# A nanobody against a Nannocystis cupin protein

## The starting design

The target is a cupin domain-containing protein from Nannocystis, possibly a single domain of it, and the binder is a 123-residue nanobody. The effects described here, structures and outcomes alike, come from a structural model and are plausible but untested by experiment.

Target sequence: MSRTGSAILFLIAMTAGCDRAPTTKSEPTPAEVAKPEPPKSPPLPAAVTSLAQAEHRQKGGGAAQIWALARGQNAFLGKLEMAPGGKVPEHRDPTEEYIHILSGSGKFMIDGQSHEVGPGTTIYMPPGALVSFENGPEPLVAIQVFAGPEPAAKYDAWERVPASP

Starting nanobody: QVQLQESGGGLVQPGGSLRLSCAASGDIFSGGLMGWYRQAPGHQRELVAVKGSFGNTKYTESVKGRFTISRDNARKMVYLQMNSLKPEDTAVYYCNARVFIFGADDFEEYDYWGQGTQVTVSS

The two are predicted to dock like this:
């Protein structure tokens, strides 16, 4: 049981301003000013990171590799490597994906259309696109962005590659 | 399970030609890489030529311009036409079929080899 200040209820209503009456003595009171939404989480700090510092993970004994180059509030940026002859089966992601090919060649299927890709090619996949990929006979090296980053959570299950001592 | 059977090896003079064939059984030709590797005595097995399901090829440097890989998916065959053969091409040649599948939550690897066919280029 406590005497917390005599129960002085907020006598000032925090209400959304509905402005009907143009005049009389229009003084905006705190009650007519809608509370601003709380700000989103603070921005992450700036970072400058080398490839050697990046979290490195692999799947299939290194047949696919990912370096998490940056994990922002709104996007994931990674470097992806895939061994020759790799395939990514048909799937959909809930957010946008960008891939820029640095080396190697392959074939995307995107919403039923075939696209052969190679060095210098940029691929944009909108949310929910039906996508599959076949790598060719060279190692593939690419930059990958998920905007938003939610699909990159799959990499948390990949095997961590320890940094060299 | 996929089985690969090579044929067409043999003895040939320098400058001659051979055509290797590989017949595949099973369901490998819907995707992946098919091709040829070779192993000479005292050496590691090395890539010769591979071809993807959509037509991309890769050759080791020493055979470019002399060897041609081709693929007949309807007959489940892969071929290696070897022209201008040199003594350095003497090796056992192996057919290979390979694919890695990166599912959302799983990984599958298929890597099949034939028994090999001897190619001998006598000087």
């Amino acid at each position: 049981m406590s005497r917390t200040g005599s129960a002085i209820l907020f006598l000032i209503a925090m209400t959304a301003g509905c402005d009907r009456a143009p005049t009389t003595k229009s003084e905006p009171t705190p009650a007519e000013v809608a509370k601003p939404e709380p700000p989103k989480s603070p921005p992450l700090p700036a970072a400058v990171t080398s490839l050697a510092q990046a979290e490195h993970r692999q799947k299939g004994g290194g047949a696919a590799q990912i370096w998490a180059l940056a994990r922002g509030q709104n996007a994931f940026l990674g470097k992806l490597e895939m061994a020759p002859g790799g395939k990514v089966p048909e799937h959909r992601d809930p957010t946008e994906e960008y891939i820029h090919i640095l080396s190697g060649s392959g074939k995307f299927m995107i919403d039923g259309q075939s696209h052969e890709v190679g060095p210098g090619t940029t691929i944009y996949m909108p949310p929910g696109a039906l996508v599959s990929f076949e790598n060719g006979p060279e190692p593939l090296v690419a930059i990958q962005v998920f905007a938003g980053p939610e699909p990159a959570a799959k990499y948390d299950a990949w095997e961590r590659v320890p940094a060299s001592p | 399970q996929v089985q690969l059977q090579e044929s067409g090896g043999g003895l040939v003079q320098p400058g001659g030609s051979l055509r290797l064939s590989c017949a595949a059984s099973g369901d490998i030709f819907s995707g992946g890489l098919m091709g040829w590797y070779r192993q000479a005595p005292g050496h590691q097995r090395e890539l010769v030529a591979v071809k993807g399901s959509f037509g991309n090829t890769k050759y080791t440097e020493s055979v470019k311009g002399r060897f041609t890989i081709s693929r007949d998916n309807a007959r489940k065959m892969v071929y290696l036409q070897m022209n201008s053969l040199k003594p350095e091409d003497t090796a056992v040649y192996y057919c290979n079929a390979r694919v890695f599948i990166f599912g959302a939550d799983d990984f599958e690897e298929y890597d099949y080899w034939g028994q090999g066919t001897q190619v001998t280029v006598s000087s």

Residues are numbered sequentially along each chain, without an antibody numbering scheme.

The nanobody's CDR3 lies along the target's Gly85 to Lys87, held by backbone hydrogen bonds from Phe100 and Phe102. Those side chains, with Phe107, cover a largely nonpolar target patch around Ala63, Ala64 and Met82. In CDR1, Leu33 rests against the target's Pro84, Gly85 and Pro137. In CDR2, Phe54 lies across the target's Gly106, Lys107 and Glu134 to Gly136, Ser53 hydrogen bonds to Glu134, and Lys58 forms a salt bridge with Glu138.

Each mutant is made from, and compared with, the best design so far, called the incumbent. Mutations always refer to the nanobody.

## F102I

F102I in CDR3 is predicted to improve binding. Isoleucine keeps the packing against the target's Ala64 and Met82 and the backbone hydrogen bond with Lys87, while giving up phenylalanine's contacts with Ala63 and Gly86. The lost contacts do not explain a gain, but β-branched residues favor an extended backbone, which may suit pairing with a target strand. This mutant becomes the incumbent.

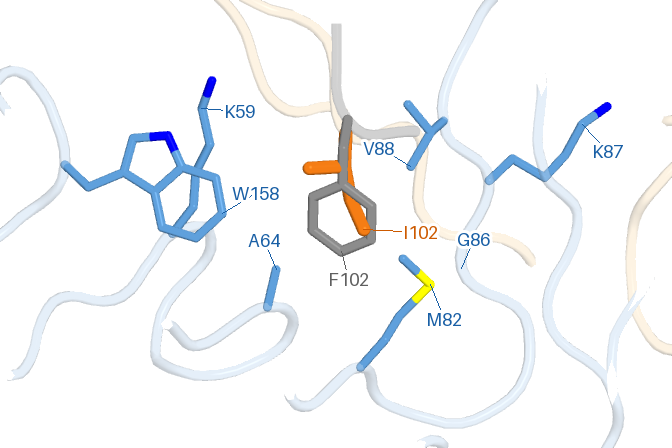
F102I beside the target's Ala64, Met82 and Lys87, with the old side chain in gray, the new one in orange and target residues in blue. In every panel, a dashed line is a polar contact in that particular model; the text goes by what most predictions agree on, which may be fewer bonds.

## L33P and I102F

Combining L33P with I102F is expected to hurt badly. The mutant has no reliable docked position, so its contacts cannot be read. Since the starting design docks with Phe102, suspicion falls on Pro33, which may distort CDR1 and removes the leucine lying against the target's Pro84, Gly85, Gly136 and Pro137. Neither mutation is kept.

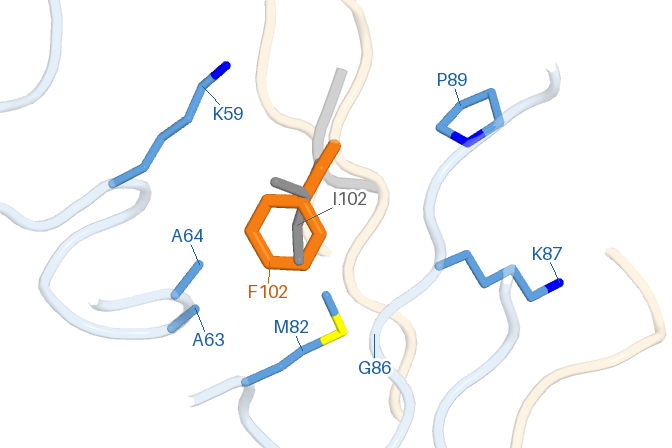
I102F with the target's Ala63, Ala64, Met82 and Lys87.

## F54M and D106N

F54M with D106N comes out about level in the prediction. In CDR2, Met54 still reaches the target's Gly106, Lys107 and Glu116, but loses the ring's contacts with Glu134 to Gly136. In CDR3, Asn106 keeps the backbone hydrogen bond to the target's Lys59, which needs no charged side chain. Both may be tolerated, or their effects may cancel. The incumbent stays.

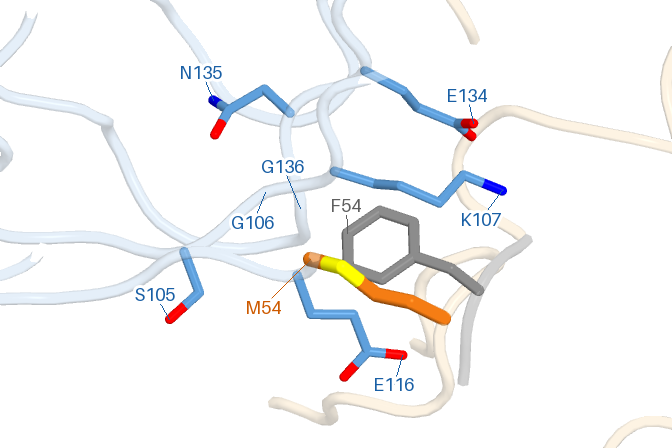
F54M with the target's Gly106, Lys107, Glu116 and Glu134 to Gly136.

## F100M and I101E

Together, F100M and I101E leave predicted binding essentially unchanged. Met100 preserves the backbone bonds with the target's Gly85 and Lys87, still covers Ala63 and Gly86, and adds Ala83, while the nanobody's Ile102 picks up Ala63. Glu101 only grazes the target's Lys87, where isoleucine lay against both Lys87 and Pro89, and no salt bridge appears despite the opposite charges. The pair is dropped.

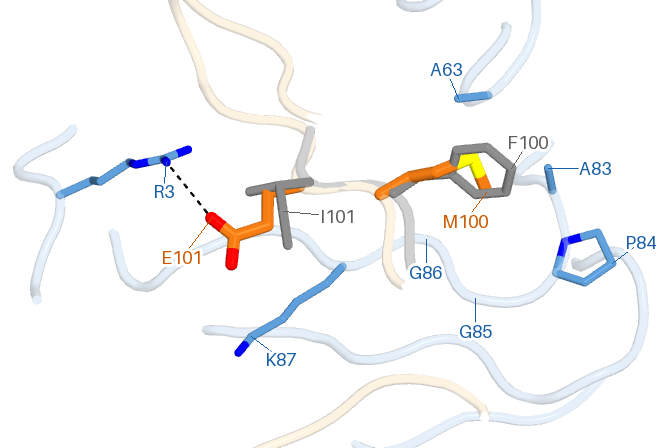
F100M and I101E near the target's Ala63, Ala83 and Gly85 to Lys87.

## I102A

I102A is predicted to impair binding severely. The backbone bond with the target's Lys87 survives, but a methyl group cannot reach Ala64 or Met82. Backbone pairing alone seems insufficient here, and the nonpolar patch probably needs a side chain long enough to cover it. Ile102 remains.

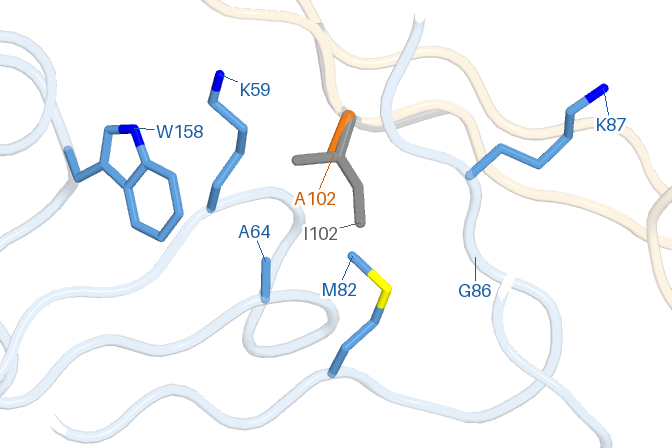
I102A with the target's Ala64, Met82 and Lys87.

## K58Y

The CDR2 mutation K58Y comes out behind in the prediction. Tyrosine still touches the target's Pro137, but loses both the packing and the salt bridge with Glu138. Elsewhere, the nanobody's Asn56 gains a hydrogen bond to Ser105, Phe100 reaches Pro84, and Leu33 slips off Gly136. The missing charge pair is the likeliest cause, and Lys58 stays.

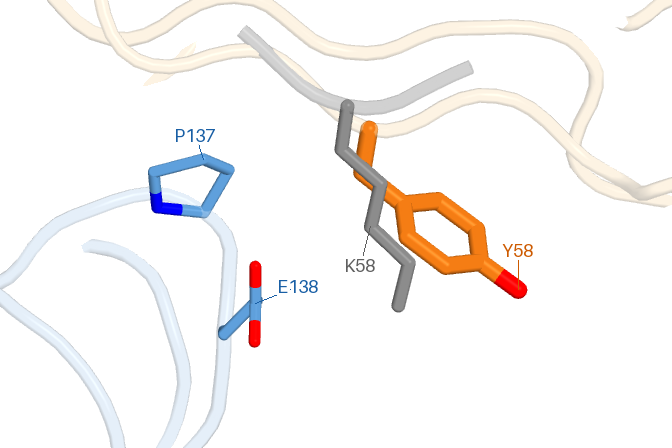
K58Y beside the target's Pro137 and Glu138.

## N56K and I102F

N56K paired with I102F is expected to hurt. Lys56 in CDR2 contacts the target's Pro137 just as asparagine does, and finds no acidic partner. Phe102 regains Ala63 and Gly86 on the target, but is already known to fare worse than isoleucine. That reversion could account for the setback, so the effect of Lys56 is unresolved. The incumbent holds.

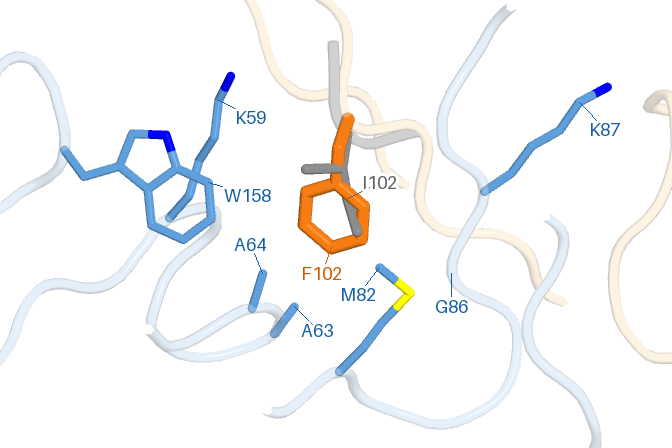
I102F among the target's Ala63, Ala64, Met82, Gly86 and Lys87.

## L33R and I102P

The mutant carrying L33R and I102P falls far behind in the prediction. The model cannot place it on the target with confidence. Arg33 would bring a long, charged side chain to the target's prolines and glycines, while Pro102 lacks the amide hydrogen used in strand pairing. Either could be responsible, and both are discarded.

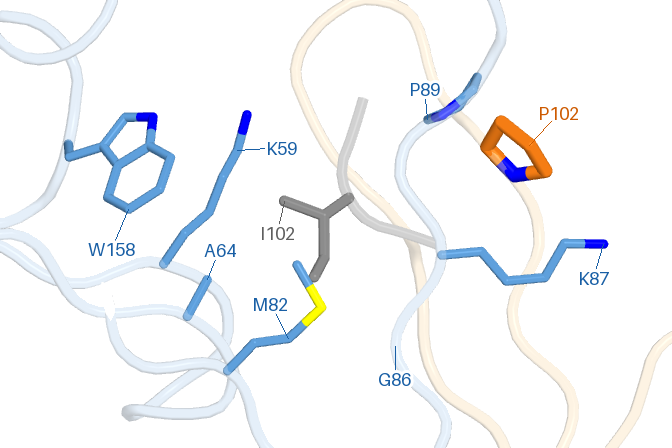
I102P, laid onto the earlier design's pose, with the target's Ala64, Met82 and Lys87.

## F107L

In CDR3, F107L is predicted to impair binding. Leucine keeps contact with the target's Lys59 and Gly60 but falls short of Ala63, and the nanobody's Asp106 loses its backbone bond to Lys59. The larger, flatter ring probably covers this edge of the site better, so Phe107 is retained.

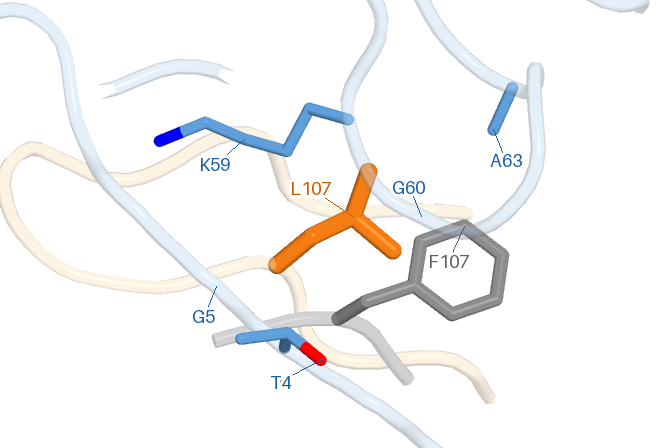
F107L with the target's Lys59, Gly60 and Ala63.

## F54L

F54L is expected to hurt. Phenylalanine spreads over the target's Gly106, Lys107, Glu116 and Glu134 to Gly136, whereas leucine touches only Lys107. Methionine, tried alongside D106N, retains more of this surface without an overall penalty, which suggests that reach matters more than simply being hydrophobic. Phe54 stays.

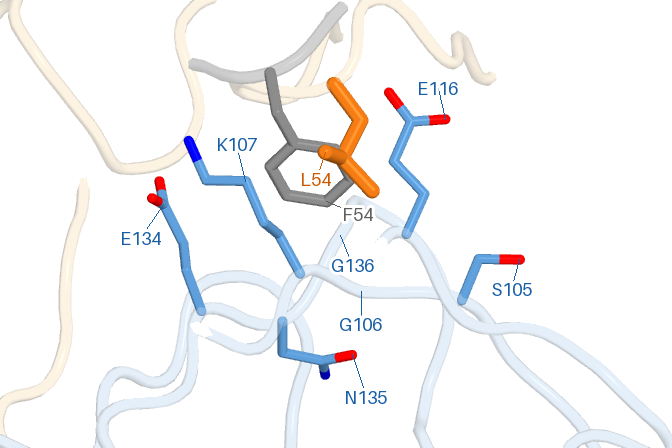
F54L with the target's Gly106, Lys107, Glu116 and Glu134 to Gly136.

## R98L and V99I

R98L together with V99I comes out ahead in the prediction. At the start of CDR3, Arg98 has no consistent target contact, and Leu98 just brushes the target's Pro84 and Gly85. Ile99 lies against the target's Lys87, as valine does. Removing a positive charge near that lysine may help, as may the extra nonpolar surface, but the mutations cannot be credited separately. Both enter the incumbent.

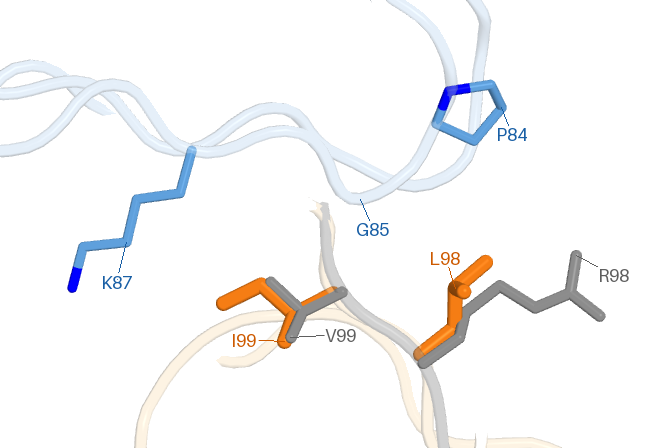
R98L and V99I near the target's Pro84, Gly85 and Lys87.

## L98M

L98M is expected to help. Like leucine, methionine makes only glancing contact with the target's Pro84 and Gly85, so the contacts do not explain the difference. A flexible, unbranched chain may settle more easily beside this loop. Met98 is carried forward.

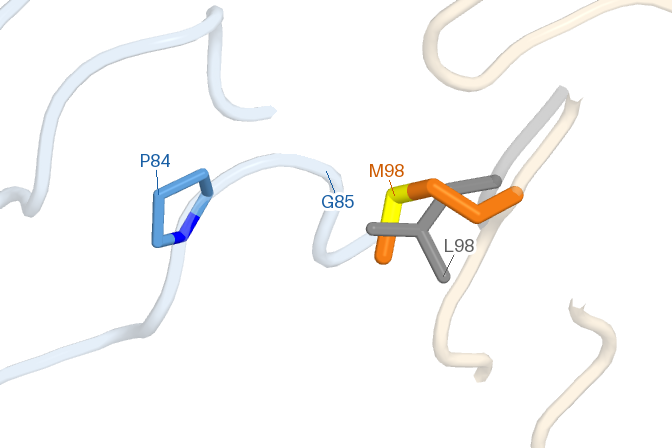
L98M beside the target's Pro84 and Gly85.

## G103D

G103D makes no appreciable difference to predicted binding. Asp103 in CDR3 keeps glycine's backbone bond to the target's Lys59, while the nanobody's Asp106 loses its own, and the added charge forms no salt bridge. The Asp106 bond therefore looks dispensable, which points to lost packing as the likelier problem with F107L. Gly103 stays.

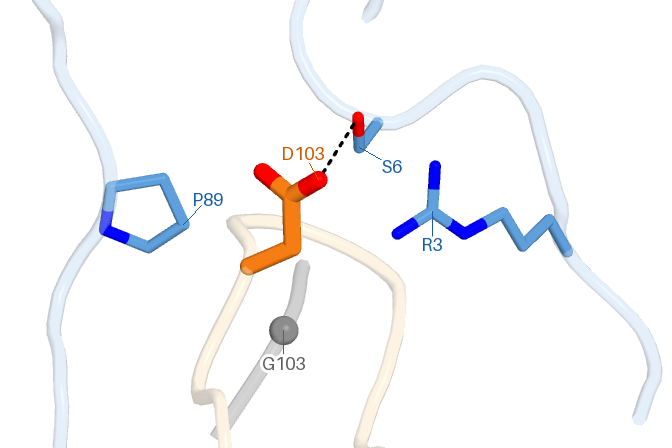
G103D with the target's Arg3, Ser6 and Pro89.

## N56G and G103D

N56G combined with G103D also finishes about even in the prediction. Without a side chain, Gly56 hardly meets the target's Pro137. Asp103 again keeps the bond to the target's Lys59 while Asp106 loses it. Because G103D alone is neutral, the Asn56 side chain appears to contribute little. The incumbent is unchanged.

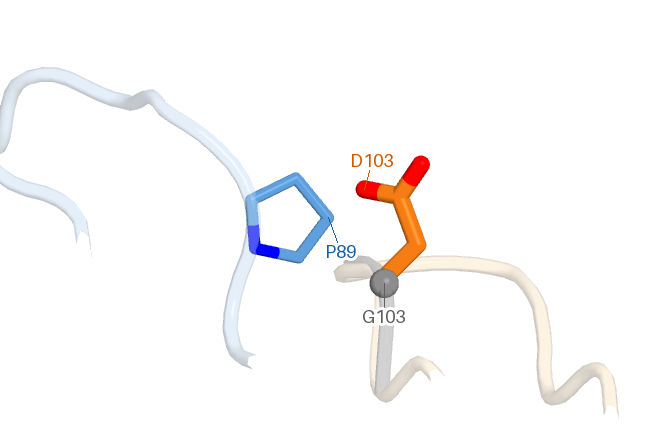
G103D with the target's Pro89.

## L33F

L33F is predicted to impair binding drastically, leaving the nanobody without a dependable pose. Leucine sits where the target's Pro84–Gly85 and Gly136–Pro137 loops meet, and a rigid ring may be too bulky for that space. Proline and arginine here also accompany a lost pose, but this mutant isolates the position. Leu33 is kept.

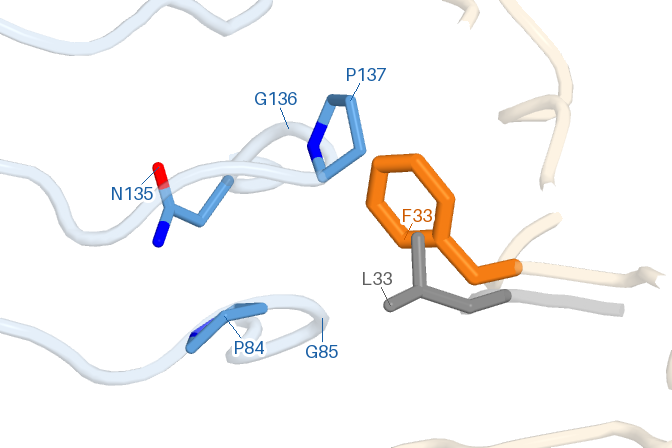
L33F with the target's Pro84, Gly85, Gly136 and Pro137.

## G52S and F100I

G52S with F100I is predicted to improve binding. Ser52 in CDR2 lightly touches the target's Gly136 and Pro137, where glycine has no lasting contact, and the nanobody's Phe54 loses Gly136. Ile100 keeps the backbone bonds with the target's Gly85 and Lys87 and the contact with Ala63, but gives up side-chain packing on Ala83 and Gly86. Serine may steady CDR2 and isoleucine may favor an extended CDR3, though neither is tested alone. Both are adopted.

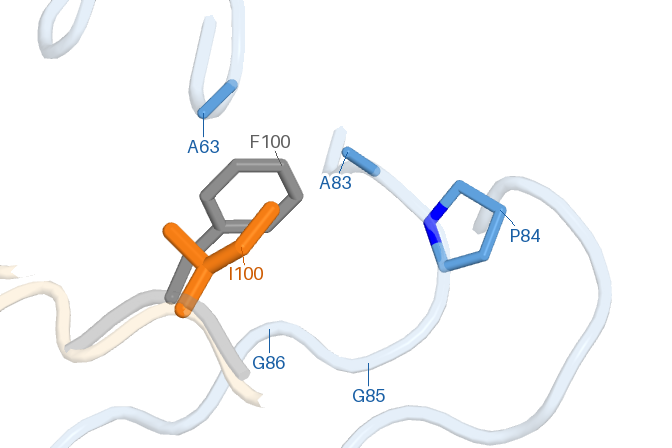
F100I with the target's Ala63 and Ala83 to Gly86.

## The final design

The last mutant is the best overall. It carries G52S, R98M, V99I, F100I and F102I, and comes out far ahead of the start in the prediction, with a confidently modelled interface.

Final nanobody: QVQLQESGGGLVQPGGSLRLSCAASGDIFSGGLMGWYRQAPGHQRELVAVKSSFGNTKYTESVKGRFTISRDNARKMVYLQMNSLKPEDTAVYYCNAMIIIIGADDFEEYDYWGQGTQVTVSS

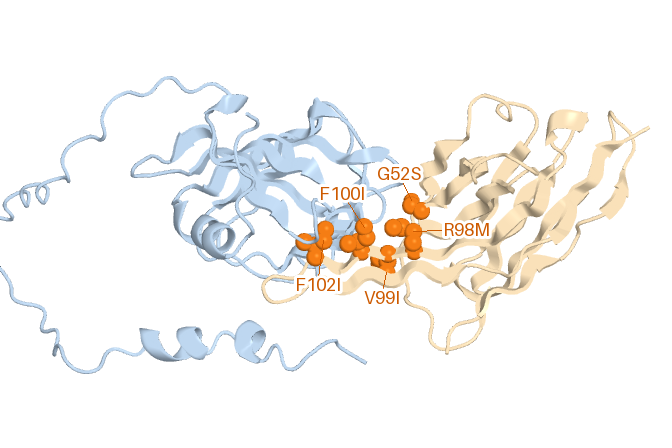
The final complex, with the target in pale blue, the nanobody in pale orange and side chains that differ from the start as orange spheres.

## What this target wants

The predictions favor a CDR3 that pairs its backbone with the target's Gly85 and Lys87 through positions 100 and 102, within a run of isoleucines from 99 to 102. Position 102 needs enough nonpolar bulk to cover the target's Ala64 and Met82, with isoleucine better than phenylalanine and far better than alanine. Methionine is preferred to leucine at 98, and phenylalanine to leucine at 107, where it spans the target's Lys59 to Ala63.

Outside CDR3, they favor leucine at 33 between the target's proline-bearing loops, a far-reaching side chain such as phenylalanine at 54, and lysine at 58 opposite the target's Glu138. Ser52 belongs to the best design, though its own contribution is unknown. Positions 56 and 103 appear more forgiving.

The changes to avoid, according to the model, are replacing Leu33, cutting position 102 down to alanine, trading the rings at 54 or 107 for leucine, and giving up the Lys58 salt bridge. Acidic side chains at 101 or 103 bring no evident gain, despite the lysines on this face of the target.